# Nanobody substitutions against a DUF4296 domain protein

The starting design was a nanobody (VHH) that sat against a largely helical face of its target, a DUF4296 domain-containing protein from Flavobacteriaceae. All structures and binding outcomes described here were computed, and none was measured.

Target sequence: MDNKLKMKNILLLLTLSFFIGCKAQKQSTSNNYQEIKDFKKYVLFQCLYKGIPVKDSLLRAEGSAAMYVQKGSYDIEYYEKAVDFINDYLIRSEDKYNSKTGANLTMIKCIDLYESEELNEFIKSLEK

Starting nanobody: QVQLQESGGGLVQAGGSLRLSCAASGSTFGINSMGWYRQAPGKQRELVAVIAGSVTDYADSVKGRFTISRDNAKNTVYLQMDSLRPEDTAVYYCNALIVGDDIITYWGQGTQVTVSS

Here is the predicted structure of the unmutated complex.
């Protein structure tokens, strides 16, 4: 609509419409919610893949994480940053989910990440 | 390590049909998901359809008109495009993802679809 101008003018127009356009906010809010929901599903599936220590042929063929990358509207860089975030989480949480019986607790660990405020904060940091 | 080759694009009248093919070769064993994207001049690339295993999903603008399918034996993904409209005119790209420890993305070179009114 009103975005045919140079980069400087586009940025200025975006800030002005941010204060004025309630219609754009409705559409943007709906899209943002679905995008965040799908991104969290990607994080869950990627966490599950990375956290399981033995990658059998079924796990390597698992397509859920890839499908949610393709469905998402974030740039690929965001998903790559999520890989780093997930790696860091898995390392930081190792002691918390260490079972004395040797049970693998990857599903609980990754569900806790999926539901966490930490993930919400990470997503907010990407949108800056 | 994965090469994607699209084919089947061309010129077609509105209301017509085309079938795109995407043949994957090389180290295809690890591909987790494949999809079709399109990019019209001056617009951002957008998802058209995605397939992982037997599960499919579509952009709202093409639901009911386009069908994605896969021939597992040939490592080939198809996009059947029916009831074509001028606004479907774009370069169509095949895409494949490997999502293991990291994300690896492969793109084809694209095939032009032009829908005349």
């Amino acid at each position: 609509m009103d975005n045919k101008l140079k980069m400087k003018n586009i940025l200025l127009l975006l800030t002005l419409s941010f204060f004025i356009g309630c219609k754009a906010q409705k559409q943007s809010t709906s899209n943002n919610y679905q995008e965040i929901k799908d991104f969290k599903k990607y994080v869950l599936f990627q966490c599950l893949y990375k956290g399981i220590p033995v990658k059998d042929s079924l796990l390597r063929a698992e397509g859920s994480a890839a499908m949610y990358v393709q469905k998402g509207s974030y740039d690929i860089e965001y998903y790559e940053k999520a890989v780093d975030f997930i790696n860091d989480y898995l390392i930081r949480s190792e002691d918390k989910y260490n079972s004395k019986t040797g049970a693998n607790l990857t599903m609980i660990k990754c569900i806790d990440l999926y539901e966490s405020e930490e993930l919400n904060e990470f997503i907010k940091s990407l949108e800056k | 390590q994965v090469q994607l080759q699209e084919s089947g694009g061309g010129l077609v009248q509105a209301g017509g049909s085309l079938r795109l093919s995407c043949a994957a070769s090389g180290s295809t064993f690890g591909i987790n998901s494949m999809g079709w994207y399109r990019q019209a001049p001056g617009k951002q690339r957008e998802l058209v359809a995605v397939i992982a295993g037997s599960v499919t999903d579509y952009a709202d603008s093409v639901k009911g008109r386009f069908t994605i399918s896969r021939d597992n034996a040939k490592n080939t993904v198809y996009l059947q495009m029916d009831s074509l409209r001028p606004e479907d005119t774009a370069v169509y790209y095949c895409n494949a993802l490997i999502v293991g420890d990291d994300i690896i993305t492969y793109w084809g070179q694209g095939t032009q679809v032009t829908v005349s009114s």

Residues are numbered sequentially along each chain, not by an antibody scheme. The binder gathered around the target helix carrying A66, M67 and Q70. Binder S33, Y37 and N95 hydrogen-bonded to Q70, CDR2 covered M67, and binder D57 formed a salt bridge with target K71. CDR3 reached across to target Q46, K50 and I76.

Every substitution was in the binder. Each variant was built on and compared with the working design, the best one up to that point.

## D102K

D102, in CDR3, only grazed target V83. After D102K, the predicted affinity was higher, and this became the working design. The lysine packed on target E80, and binder I103 gained a backbone hydrogen bond to E80. A positive charge plausibly suited this acidic neighbor in the loop as it then sat, although several nearby contacts also rearranged.

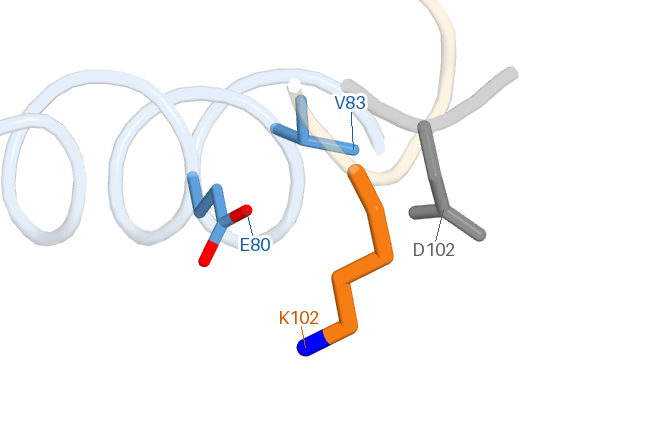
D102K near target E80 and V83, with the old side chain gray, the new one orange and target residues blue. Each close-up shows one of several predicted models, with close polar atoms joined by dashes; the text follows the consensus of the predictions, so the two can differ.

## S33A, L97I and G100I

S33 touched target A66 and hydrogen-bonded to Q70, L97 lay against A66, V69 and Q70, and the G100 backbone bonded to target Q46. Together, the substitutions likely disfavored complex formation and were dropped. I100 reached target Y49 and I97 kept the same partners, but A33 had no hydroxyl for Q70, and binder D101 lost a salt bridge to target K50. These polar losses may have outweighed the added packing.

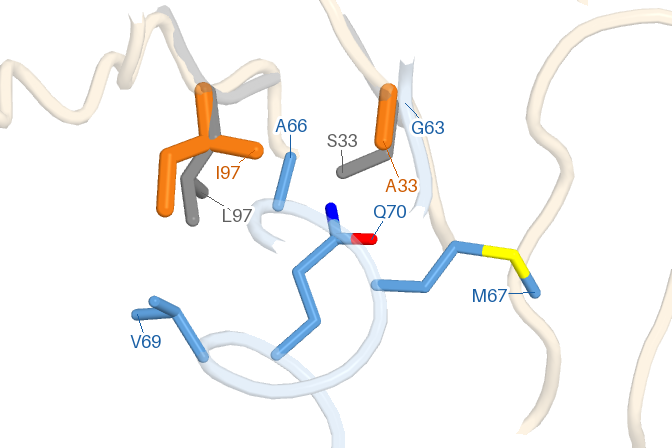
L97I and S33A beside target A66, V69 and Q70.

## T105I

T105, in CDR3, scarcely reached target I76. All told, the T105I variant was predicted to bind more strongly, and it was carried forward. I105 packed against I76, probably because a longer, fully nonpolar side chain matched that hydrophobic partner better.

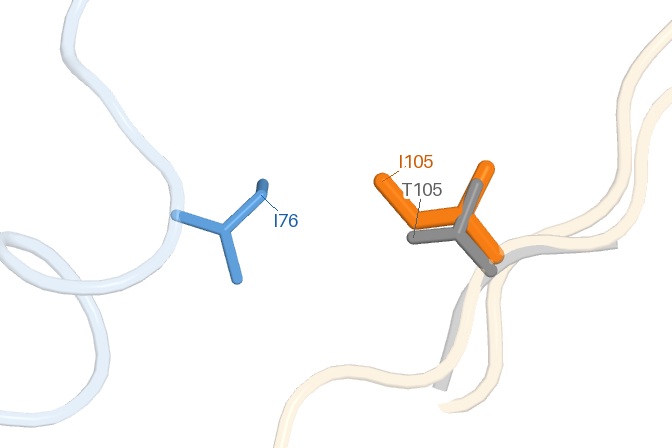
T105I beside target I76.

## A52F, V55M and V99L

A52 rested on target G63 and M67, binder V55 on M67, and V99 on target A66. After these substitutions, the predicted affinity was far lower, and they were discarded. The variant could not be docked with confidence. Three larger side chains may have crowded the helix, but none could be blamed individually.

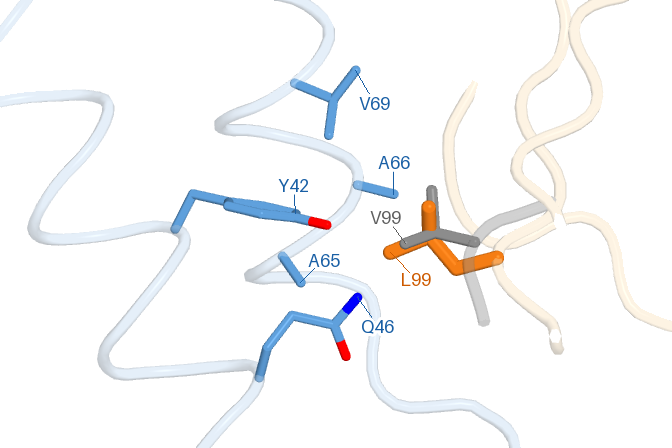
V99L near target Q46, A65 and A66, with the variant laid onto the earlier design's pose.

## L97I

Here the leucine against target A66, V69 and Q70 was changed alone. L97I likely disfavored complex formation, so leucine stayed. Isoleucine touched the same residues, leaving the result unexplained by contacts. Its branching nearer the backbone may have fitted less well.

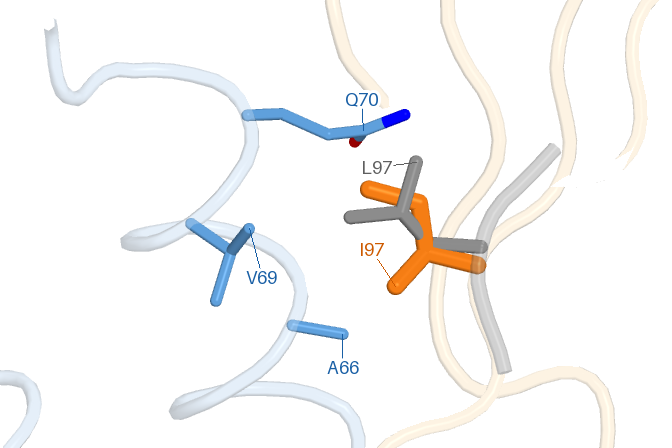
L97I against target A66, V69 and Q70.

## A52H, T56M and D101K

A52 sat on target G63 and M67, T56 brushed M67, and D101 paired with target K50 and touched V83. All told, this variant was predicted to bind far more weakly and was set aside. H52 gained hydrogen bonds to the backbone of target A61 and G63, but M56 and K101 found no stable partner. Binder N32 and G100 each lost a hydrogen bond. Placing a positive charge near target K50 was one plausible cost.

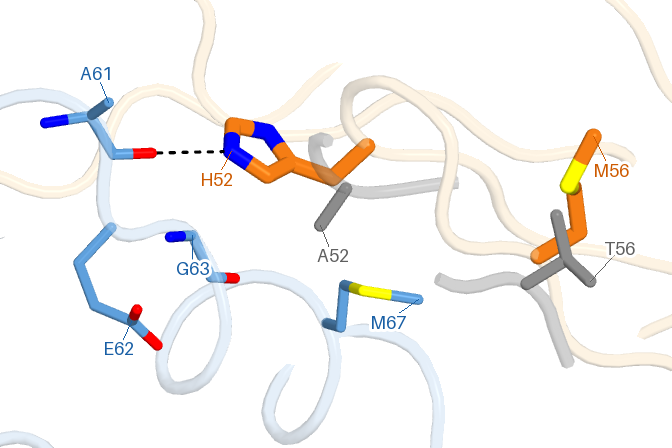
A52H and T56M near target A61, G63 and M67.

## G35P, I51L and G100I

G35 and I51 made only glancing contact with target Q70 and M67, respectively, while the G100 backbone bonded to target Q46. After the three substitutions, the computed affinity was much lower, and none was kept. No reliable pose emerged. Proline may have distorted the binder's β-strand, though that was not tested separately.

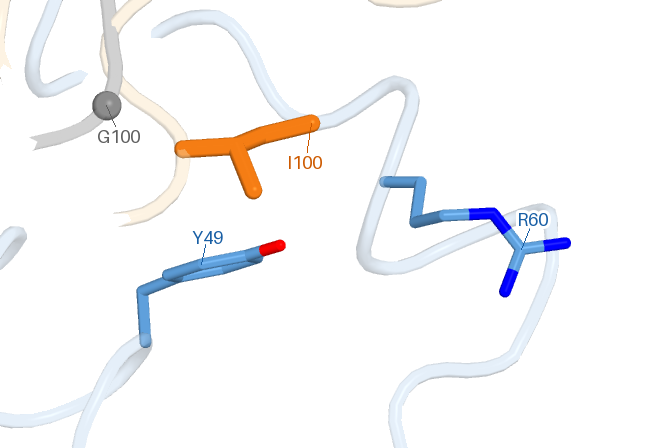
G100I near target Y49 and R60.

## V55I, I98K and G100F

Binder V55 touched target M67, I98 had no consistent partner, and G100 offered just its backbone bond to target Q46. This combination likely favored complex formation, and all three substitutions entered the working design.

F100 packed on target Y49, K55, L59 and R60, and its backbone bonded to target K50. Binder V99 took over the bond to Q46, F29 reached target S57, and D101 exchanged its K50 salt bridge for one with R60. I55 still touched M67, while K98 made no lasting contact. An aromatic ring could plausibly cover both hydrophobic residues and the aliphatic stems of lysine and arginine, but this variant alone could not apportion the gain.

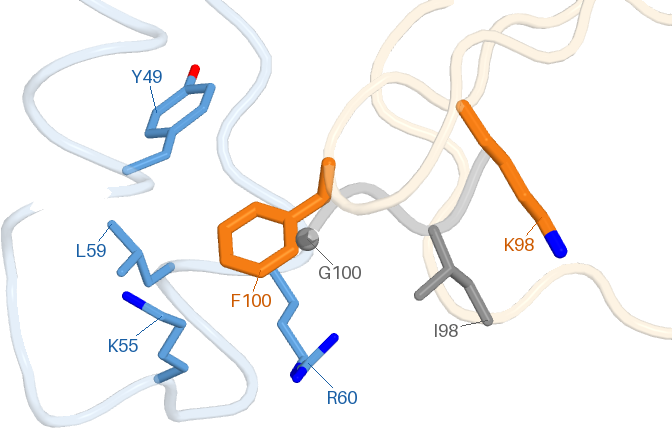
G100F and I98K, shown with target Y49, K55, L59 and R60.

## S33Y, V99Y and I103L

S33 engaged target A66 and Q70, V99 engaged Q46 and A66, and I103 lay along I76, Y79 and E80. All told, the variant was expected to bind far more weakly and was rejected. Its placement on the target was uncertain. Two tyrosines may have been too bulky beside A66, although I103L could also have contributed.

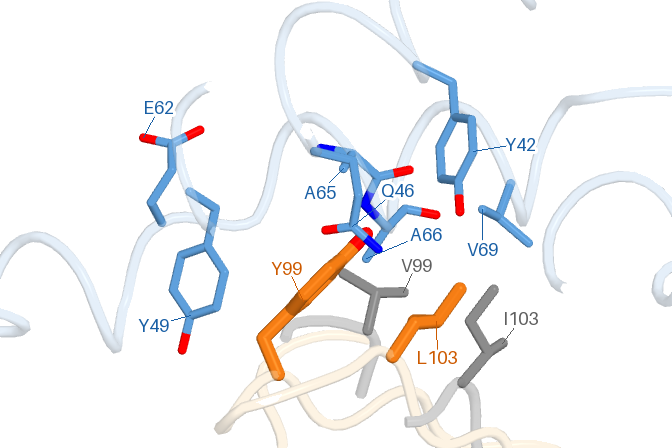
V99Y and I103L, shown with target Y42, Q46, Y49 and A66.

## I31V, D57E and V99A

I31 skimmed target A61, binder D57 paired with target K71, and V99 packed on target A66 while bonding to Q46. After these substitutions, the predicted affinity was far lower, and the working design stood. E57 kept the salt bridge and A99 kept both partners, so local contacts explained little. Elsewhere, binder F29, D101 and I103 lost links to target S57, R60 and E80, respectively, suggesting that the loops had resettled.

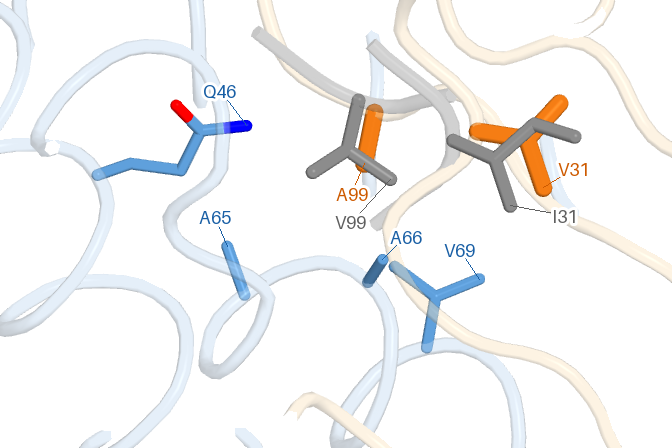
V99A and I31V, shown with target Q46, A65, A66 and V69.

## L97D

L97 covered target A66, V69 and Q70. L97D likely disfavored complex formation strongly and was not kept. Aspartate hardly reached those residues, and binder F100 slipped off target K55, L59 and R60. A short, charged side chain probably suited this largely nonpolar patch poorly.

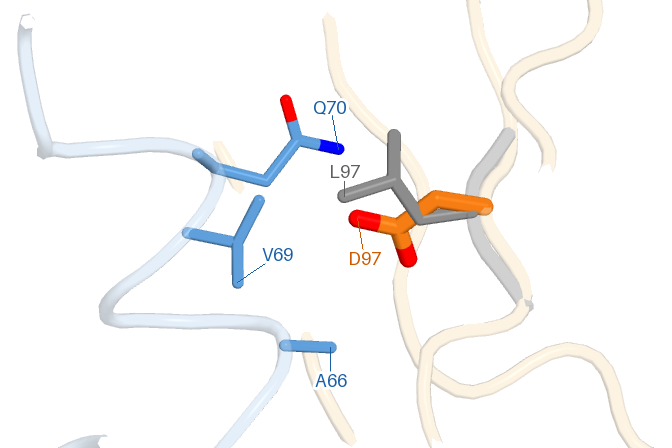
L97D facing target A66, V69 and Q70.

## K102D

K102 by now only brushed target E80, and this substitution restored the original aspartate. All told, the K102D variant was predicted to bind about as well, so lysine remained. D102 had no steady partner, and binder I103 lost its backbone bond to E80. Lysine's earlier advantage apparently depended on the surrounding design.

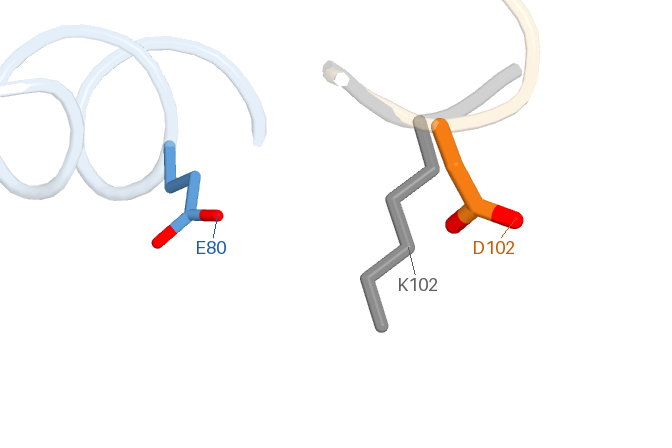
K102D near target E80.

## F100T

F100 spanned target Y49, K55, L59 and R60, with its backbone bonded to target K50. After F100T, the modelled affinity was far lower, and phenylalanine was retained. The pose shifted, T100 was left with a backbone bond to target Q46, and binder F29 lost target S57. This single change suggested that the ring anchored the arrangement.

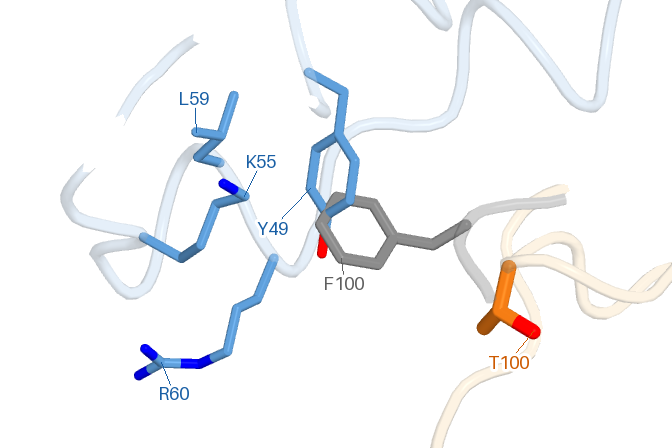
F100T beside target Y49, K55, L59 and R60.

## L97Y

The leucine on target A66, V69 and Q70 was next replaced by an aromatic residue. L97Y likely disfavored complex formation by a wide margin and was dropped. Tyrosine packed on V69 and Q70 but not A66, and binder I103 lost its bond to target E80. With isoleucine and aspartate also faring worse, the site seemed to favor leucine's particular shape.

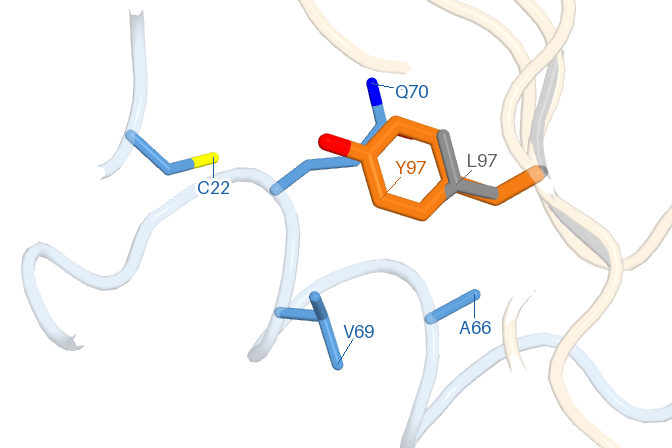
L97Y near target A66, V69 and Q70, with the old binder laid onto the new pose.

## I55V, F100T and K102D

I55 touched target M67, F100 covered the patch around target Y49, and K102 grazed target E80. All told, this variant was predicted to bind more weakly and was not adopted. Binder V55 kept M67, and D102 had no stable contact. T100 held target Y49, R60 and the K50 backbone bond, but missed K55 and L59. That partial hold may explain why the penalty was milder than for F100T alone.

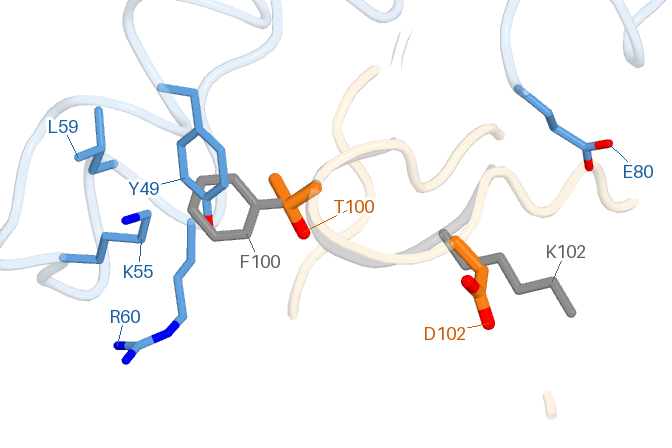
F100T and K102D, shown with target Y49, K55, L59, R60 and E80.

## S33G, G35S and F100L

S33 hydrogen-bonded to target Q70, G35 barely met it, and F100 lay across target Y49, K55, L59 and R60. After these substitutions, the expected affinity was much lower, and they were discarded. S35 supplied a bond to Q70 as G33 gave one up. L100 packed on target Y49 and E62 but left the ring's other packing partners uncovered, which may have accounted for part of the loss.

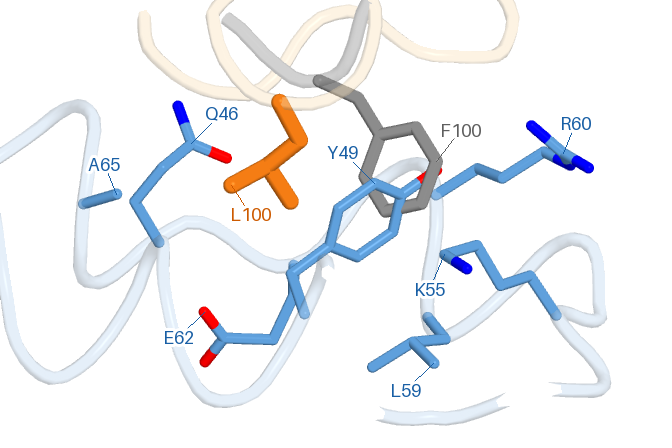
F100L among target Y49, K55, L59, R60 and E62.

## V50L

Binder V50, in CDR2, packed on target M67 and Q70. V50L likely left complex formation essentially unaffected, so valine stayed. Leucine also reached target K71, suggesting room for a slightly larger side chain without any clear benefit.

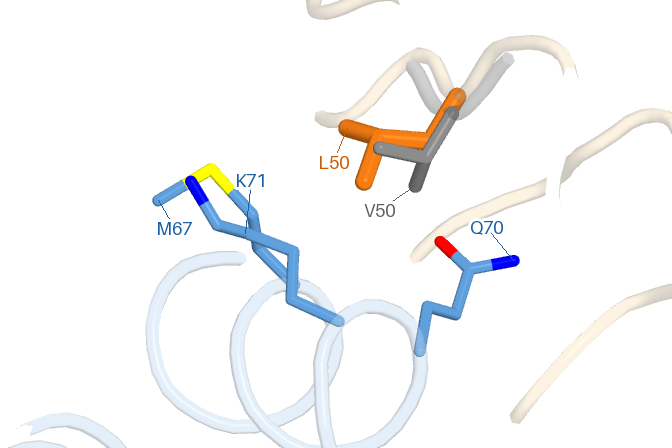
V50L beside target M67, Q70 and K71.

## The resulting design

The best design overall carried V55I, I98K, G100F, D102K and T105I. It was predicted to bind far better than the start, with a confidently modelled interface.

Final nanobody: QVQLQESGGGLVQAGGSLRLSCAASGSTFGINSMGWYRQAPGKQRELVAVIAGSITDYADSVKGRFTISRDNAKNTVYLQMDSLRPEDTAVYYCNALKVFDKIIIYWGQGTQVTVSS

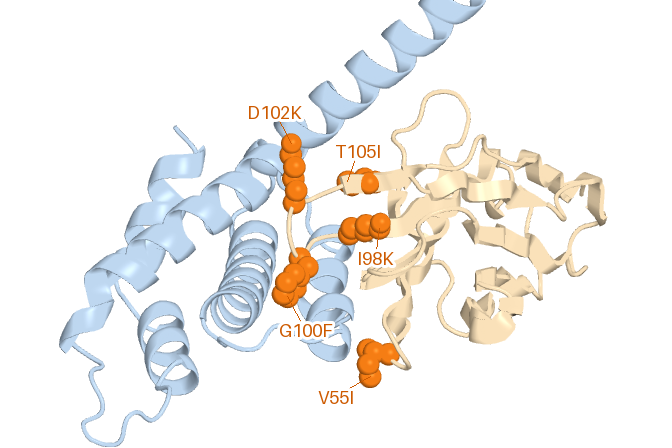
The whole final complex, with the target pale blue, the binder pale orange and side chains that differ from the start as orange spheres.

## What this target wants from a binder

The predictions favored three nonpolar anchors in CDR3: phenylalanine at 100 across target Y49, K55, L59 and R60, leucine at 97 on target A66, V69 and Q70, and isoleucine at 105 against target I76, alongside binder I103.

The favored design also kept hydrogen bonds from binder S33, Y37 and N95 to target Q70, aliphatic CDR2 residues over target M67, and aspartates at 57 and 101 opposite target K71 and R60. These features were not tested singly. Binder position 50 accepted valine or leucine, and 102 eventually accepted either charge.

The predictions argued against trading the ring at 100 for a small polar residue, and against charge, aromatic bulk or β-branching at 97. More tentatively, since the evidence came from combined substitutions, they disfavored bulky residues at 33, 52 and 99, proline at 35 and a positive charge at 101.